# Reading mutations in a minibinder for an adhesin regulator

The target is an adhesin biosynthesis transcription regulatory protein, or possibly one domain of it.

Target sequence: MKKLRGIPLPEEKQGLVRYTCLCYRDLPKYTQEKIQRLCCEAGGAYSAALWEVMCTRETVTAIALRHHVGESTLYRARKEFYVRWFRKR

The site is largely helical, with adjoining loops, and faces two helices of a 91-residue minibinder.

Starting binder sequence: SQEEVNELIMEGVKLLIIIMEKRADNSPENVAIVEQIAKEAIPLIASLQREGSPEMAGEIRELAAQFEVALKKIKNKKLRKRALRRWKKAQ

Predicted complex (target, then binder):
Amino acid sequence: MKKLRGIPLPEEKQGLVRYTCLCYRDLPKYTQEKIQRLCCEAGGAYSAALWEVMCTRETVTAIALRHHVGESTLYRARKEFYVRWFRKR
Amino acid sequence: SQEEVNELIMEGVKLLIIIMEKRADNSPENVAIVEQIAKEAIPLIASLQREGSPEMAGEIRELAAQFEVALKKIKNKKLRKRALRRWKKAQ
Repeated sequence: MKKLRGIPLPEEKQGLVRYTCLCYRDLPKYTQEKIQRLCCEAGGAYSAALWEVMCTRETVTAIALRHHVGESTLYRARKEFYVRWFRKR
Repeated sequence: SQEEVNELIMEGVKLLIIIMEKRADNSPENVAIVEQIAKEAIPLIASLQREGSPEMAGEIRELAAQFEVALKKIKNKKLRKRALRRWKKAQ
């Protein structure tokens, strides 16, 4: 996995989050629910778009266009998703 | 706290192991994603081995053993050999 420069996490922690989300269908229910919760917390009105950013291989550009949201909004939400993953609450 | 972060890393690696075992077949998609998962998991486990508390030591040893079992279940011979070599080097 290529490290994302704007996210304050080392590559291996970013990879843990990314590859867990990419394999969403294989995850136990409690983890799927964590992903859904983090999408809501980090993405707000754009939680569905953020879910696609994290759980699919589609580009942020394509997702932003389809959901009628700015790319910068999704990039900020993505950063917040990664950070929140390692918060206890 | 670092202990809380280590617990989250432990939980996360357990999930990666589950994924690796479910995707151990020879399909190109699964071979590709399992190679990336294994590359990410190795430094996470090594970090736990260095920085985990004495109270977690038994769980960390069991996690490392489970990871190695998952690597040995990989059907693709080239991937399995590379990942096991990488793992042994990190130990």

Target Leu16, Tyr19, Cys23, Leu27, Pro28 and Phe86 offer nonpolar surface, while target Glu11, Glu12, Lys13, Asp26 and Lys88 carry charge. All structures and binding outcomes here are computed rather than measured. Each trial mutates the best design so far, and mutations are carried forward only where stated.

## Trial 1: Gln36Glu

Binder Gln36, in helix 2, rests against target Tyr19 and hydrogen-bonds to the backbone of target Met1. How does Gln36Glu rate as a change to binding?

Result: Harmful, by prediction. Glutamate keeps both contacts, so they do not explain the decline. A negative charge may be costly here.

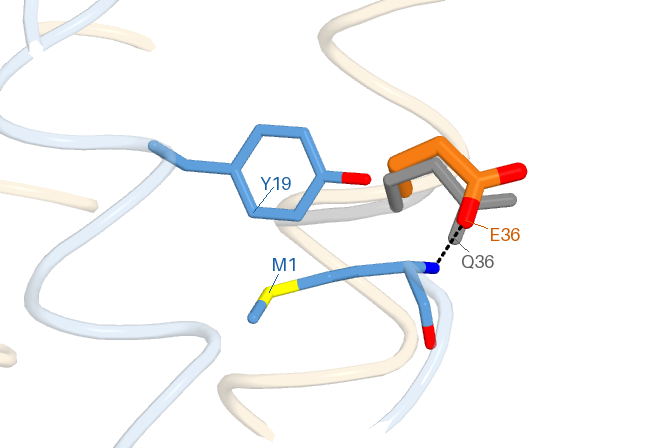
Gln36Glu, with the old side chain in gray, the new one in orange, and target Met1 and Tyr19 in blue. Dashes in these pictures mark polar contacts in a single prediction; the text counts only contacts that most of the models share.

## Trial 2: Lys22Glu

Binder Lys22, in helix 1, lies against target Asp26 and hydrogen-bonds to its backbone. Would the Lys22Glu variant be preferred over the best design so far?

Result: No, the starting design is predicted to bind better. Glutamate makes no lasting contact, probably because it cannot donate the hydrogen bond and is repelled by the aspartate.

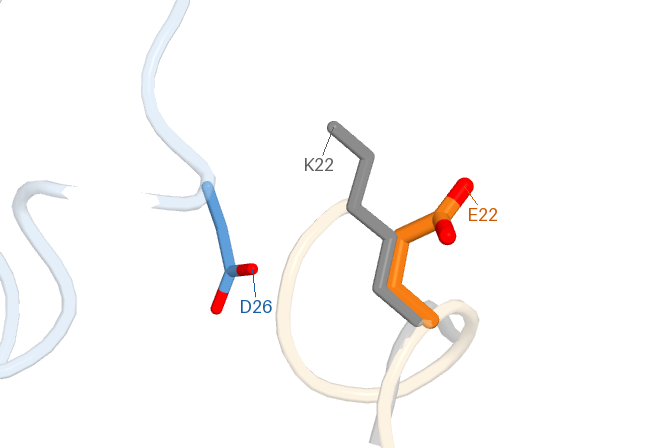
Lys22Glu beside target Asp26.

## Trial 3: Ile19Val

Binder Ile19, in helix 1, touches target Cys23 and Leu27. Should Ile19Val be avoided?

Result: Yes, predicted binding drops. Valine keeps target Cys23 but loses Leu27, and other contacts shift. Being one carbon smaller, it may be unable to span both residues.

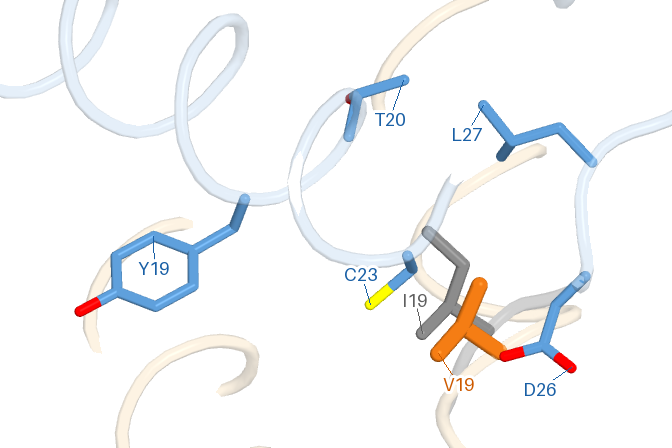
Ile19Val with target Tyr19, Cys23 and Leu27.

## Trial 4: Gln36Leu

Binder Gln36 meets target Tyr19 and the Met1 backbone. Is Gln36Leu likely to reinforce the interaction?

Result: No, it is expected to undermine it. Leucine still touches target Tyr19, but the hydrogen bond disappears and binder Ile33 leaves target Cys23. Together with Trial 1, this suggests a preference for an uncharged polar side chain.

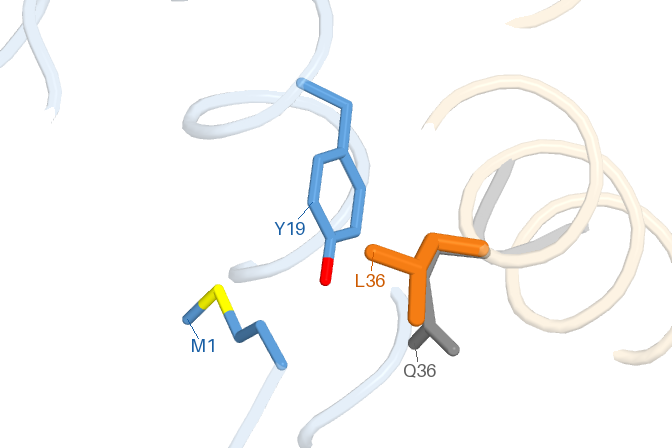
Gln36Leu near target Met1 and Tyr19.

## Trial 5: Arg23Lys

Binder Arg23, in helix 1, leans on target Cys23 and forms a salt bridge with target Asp26. How does Arg23Lys rate?

Result: Harmful to modelled binding. Lysine keeps the salt bridge but loses the cysteine. Binder Lys22 trades its backbone hydrogen bond for a salt bridge to target Asp26, and new hydrogen bonds appear elsewhere. Arginine's broad tip seems to offer packing that charge alone cannot replace.

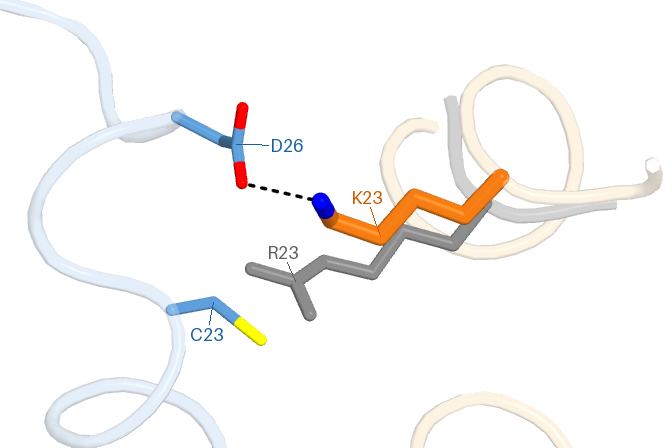
Arg23Lys beside target Cys23 and Asp26.

## Trial 6: Leu15Tyr

Binder Leu15, in helix 1, sits against target Pro28 and Thr31. Would the Leu15Tyr variant be preferred for engaging the target?

Result: No, the best design so far is predicted to bind far better. The variant cannot be placed reliably on the target, so its contacts are unknown. The ring may be too bulky for this spot.

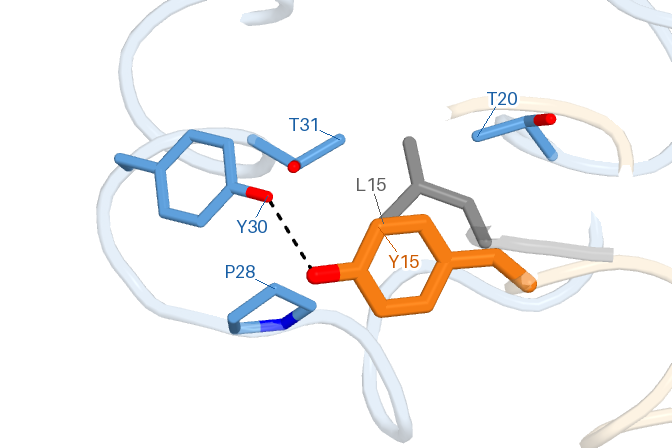
Leu15Tyr with target Pro28, Tyr30 and Thr31.

## Trial 7: Leu8Phe

Binder Leu8, in helix 1, contacts target Phe86. Should Leu8Phe be avoided?

Result: Yes, predicted binding drops sharply. Phenylalanine reaches target Arg87 and Lys88 as well as Phe86, so the contacts leave the loss unexplained. A larger side chain may touch more while fitting less well.

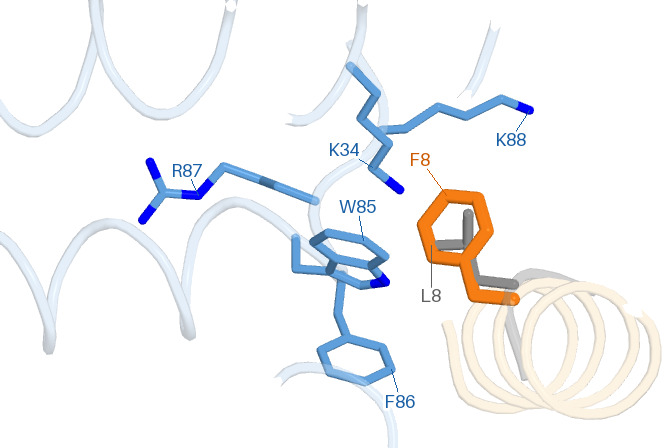
Leu8Phe near target Phe86, Arg87 and Lys88.

## Trial 8: Pro43Ala

Binder Pro43, in helix 2, touches target Glu12. Is Pro43Ala likely to reinforce the interaction?

Result: Yes, the predicted interaction is stronger, and Pro43Ala is carried forward. Alanine makes the same contact, so the benefit may lie within the binder: proline lacks the backbone NH that helical hydrogen bonding uses, whereas alanine favors helices.

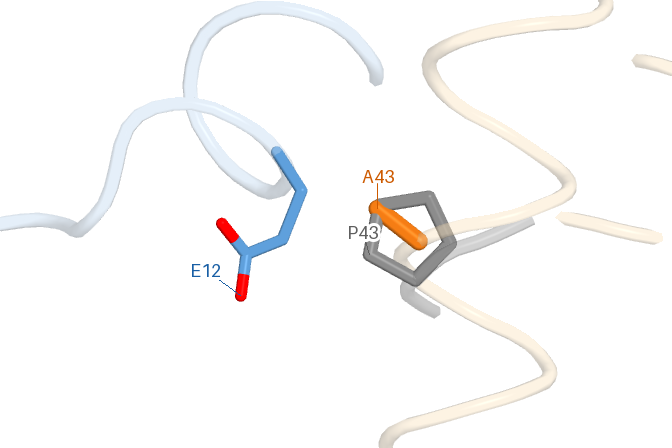
Pro43Ala beside target Glu12.

## Trial 9: Glu7Tyr and Ile33Ala

Binder Glu7, in helix 1, forms a salt bridge with target Lys88. Binder Ile33, in helix 2, touches target Tyr19 and Cys23. How do Glu7Tyr and Ile33Ala rate together?

Result: Very harmful, by prediction. Neither new residue stays in contact, and binder Ile19, Arg23 and Gln36 also lose interactions. Packing around target Cys23 probably loosens, but neither mutation can be blamed alone.

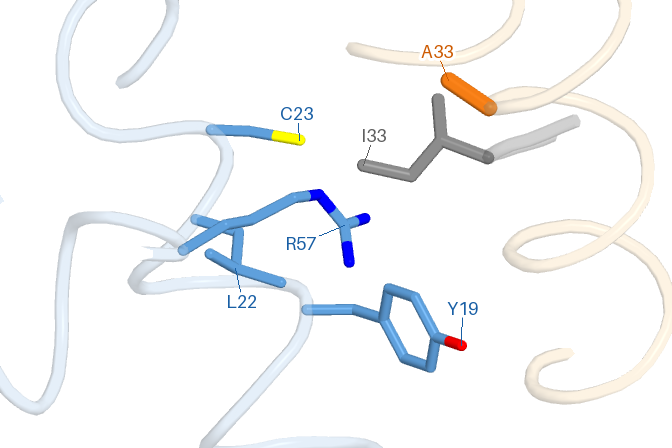
Ile33Ala with target Tyr19, Leu22, Cys23 and Arg57.

## Trial 10: Leu8Val and Leu16Trp

In helix 1, binder Leu8 meets target Phe86, and binder Leu16 meets the target's own Leu16. Would a variant with Leu8Val and Leu16Trp be preferred?

Result: No; predicted binding is about the same, and the pair is not kept. Valine retains target Phe86, joined by binder Val5. Tryptophan covers target Gly15, Leu16 and Tyr19 and hydrogen-bonds to target Thr20, while binder Ile19, Lys22 and Arg23 lose contacts. The gains and losses may cancel.

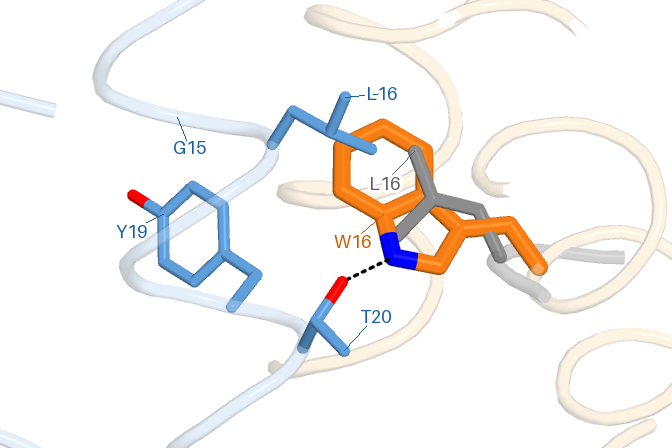
Leu16Trp among target Gly15, Leu16, Tyr19 and Thr20.

## Trial 11: Ile37Glu

Binder Ile37, in helix 2, presses against target Tyr19. Should Ile37Glu be avoided?

Result: Yes, modelled binding falls steeply, and no trustworthy bound arrangement emerges. Burying a carboxylate against the aromatic ring would probably strip it of water without providing a charged partner.

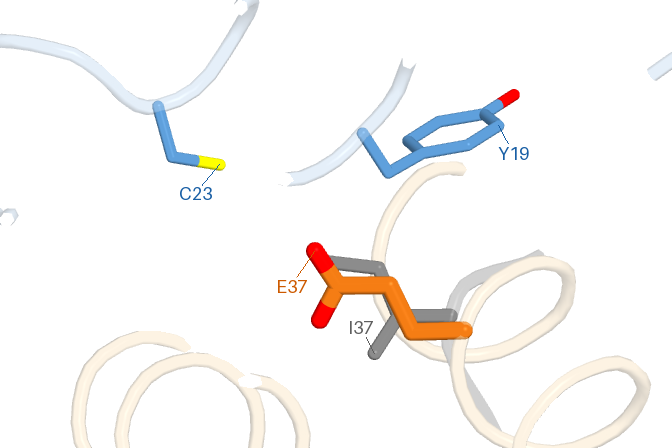
Ile37Glu near target Tyr19 and Cys23.

## Trial 12: Ile9Thr

Binder Ile9, in helix 1, rests on target Lys13. Is Ile9Thr likely to reinforce the interaction?

Result: Yes, reinforcement is predicted, and Ile9Thr joins Pro43Ala. Threonine only grazes target Lys13, Leu16 and Phe86, while binder Leu8 gains target Arg87. The smaller, more polar residue may let its neighbors settle closer.

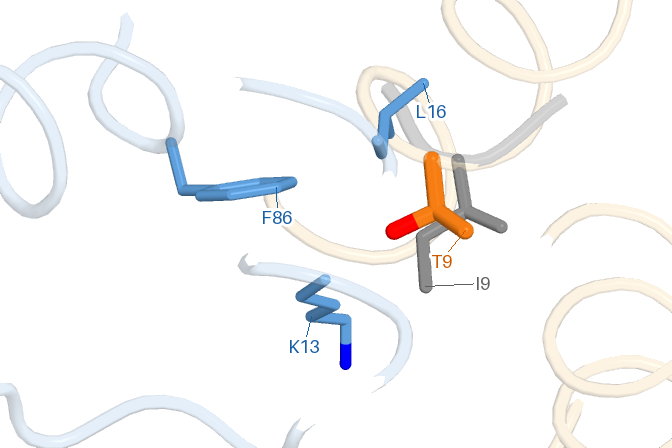
Ile9Thr with target Lys13, Leu16 and Phe86.

## Trial 13: Glu7Trp and Glu11Trp

In helix 1, binder Glu7 pairs with target Lys88, while binder Glu11 has no consistent partner. How do Glu7Trp and Glu11Trp rate together?

Result: Harmful to computed binding. Neither tryptophan settles on the target, the salt bridge is gone, and binder Leu8 loses target Arg87. The rings apparently add bulk without useful packing, though their separate effects are unknown.

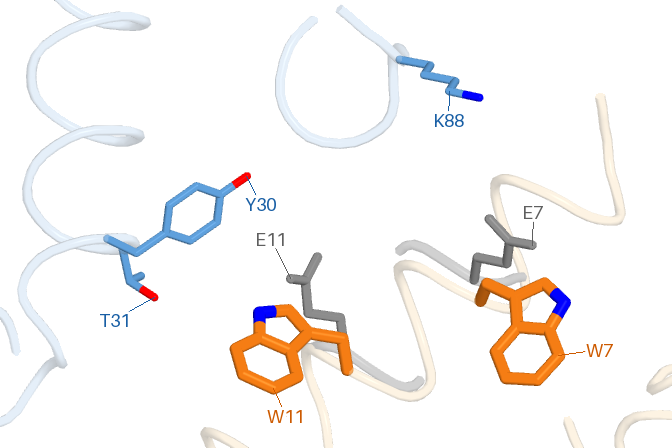
Glu7Trp and Glu11Trp with target Tyr30, Thr31 and Lys88.

## Trial 14: Leu16Ser

Binder Leu16 makes a nonpolar contact with target Leu16. Would the Leu16Ser variant be preferred?

Result: No, the best design so far is expected to bind far better. Serine scarcely reaches the target leucine, and binder Ile33 loses target Tyr19. Since tryptophan is tolerated within the pair in Trial 10, this position probably needs hydrophobic bulk.

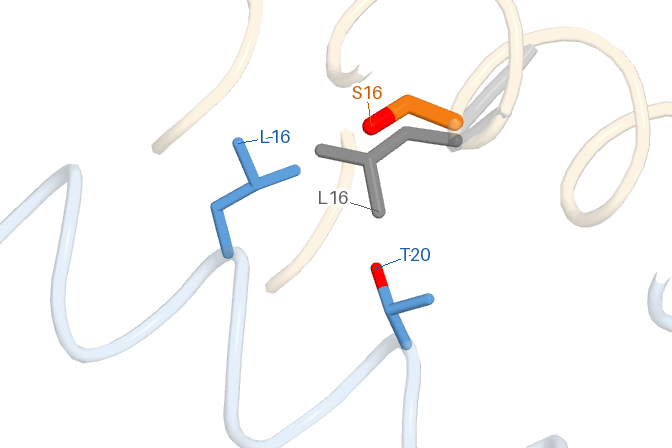
Leu16Ser beside target Leu16 and Thr20.

## Trial 15: Leu15Asp and Glu40Tyr

Binder Leu15 touches target Pro28 and Thr31. Binder Glu40, in helix 2, lies on target Gly15 and Tyr19, near the like charge of target Glu11. Should the combination of Leu15Asp and Glu40Tyr be avoided?

Result: No, it boosts predicted binding, and both are carried forward. Aspartate keeps leucine's contacts and adds a hydrogen bond to target Thr31. Tyrosine spreads over target Glu11, Glu12, Gly15 and Tyr19. Binder Ile18 gains target Pro28, while binder Ile33 loses its contacts. Relieved repulsion, broader packing and the hydrogen bond may all help, but the credit cannot be divided.

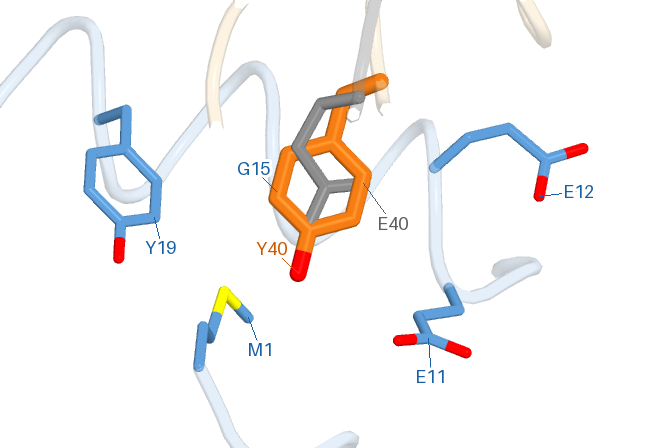
Glu40Tyr among target Glu11, Glu12, Gly15 and Tyr19.

## Trial 16: Glu7His and Tyr40Phe

Binder Glu7 pairs with target Lys88, and binder Tyr40 covers target Glu11, Glu12, Gly15 and Tyr19. Are Glu7His and Tyr40Phe likely to reinforce the interaction?

Result: No, the predicted interaction stays about as it is, and neither is kept. Histidine finds no stable partner, and binder Leu8 loses target Lys88. Phenylalanine retains tyrosine's contacts and adds target Met1. The salt bridge and hydroxyl may both be dispensable, unless opposing effects cancel.

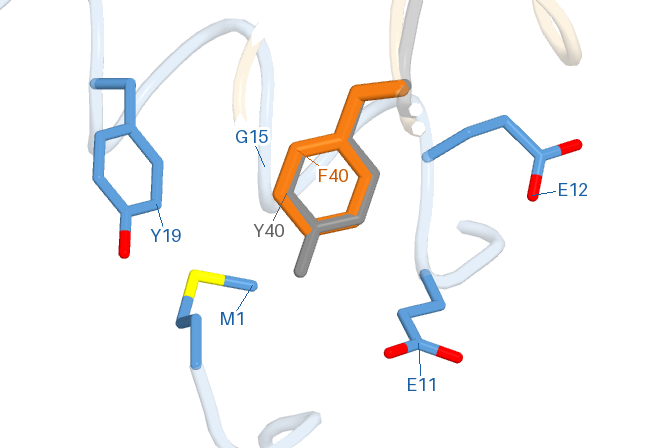
Tyr40Phe with target Met1, Glu11, Glu12, Gly15 and Tyr19.

## The best design overall

The best design carries Ile9Thr, Leu15Asp, Glu40Tyr and Pro43Ala. It is predicted to bind far better than the start, and its interface is modelled with confidence.

Final binder sequence: SQEEVNELTMEGVKDLIIIMEKRADNSPENVAIVEQIAKYAIALIASLQREGSPEMAGEIRELAAQFEVALKKIKNKKLRKRALRRWKKAQ

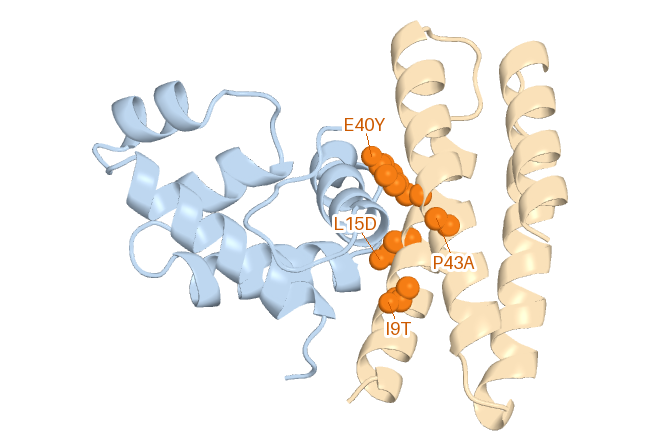
The final complex, with the target in pale blue, the binder in pale orange, and side chains that differ from the start as orange spheres.

## What this target wants from a binder

The predictions favor a hydrophobic center: binder Leu16 on target Leu16, binder Ile19 across target Cys23 and Leu27, and binder Ile37 on target Tyr19. Binder Leu8 adds an aliphatic contact with target Phe86. Around these, they favor binder Lys22 and Arg23 facing target Asp26, with neutral Gln36, small Thr9 and helix-friendly Ala43 on the binder. An aromatic ring at binder position 40 is favored in combination with Asp15.

The predictions disfavor glutamate at binder positions 22, 36 and 37, leucine at 36, lysine at 23, smaller side chains at 16 and 19, and aromatic rings at 8 and 15. Paired changes that put large rings at 7 and 11, or combine one at 7 with alanine at 33, are also expected to weaken binding.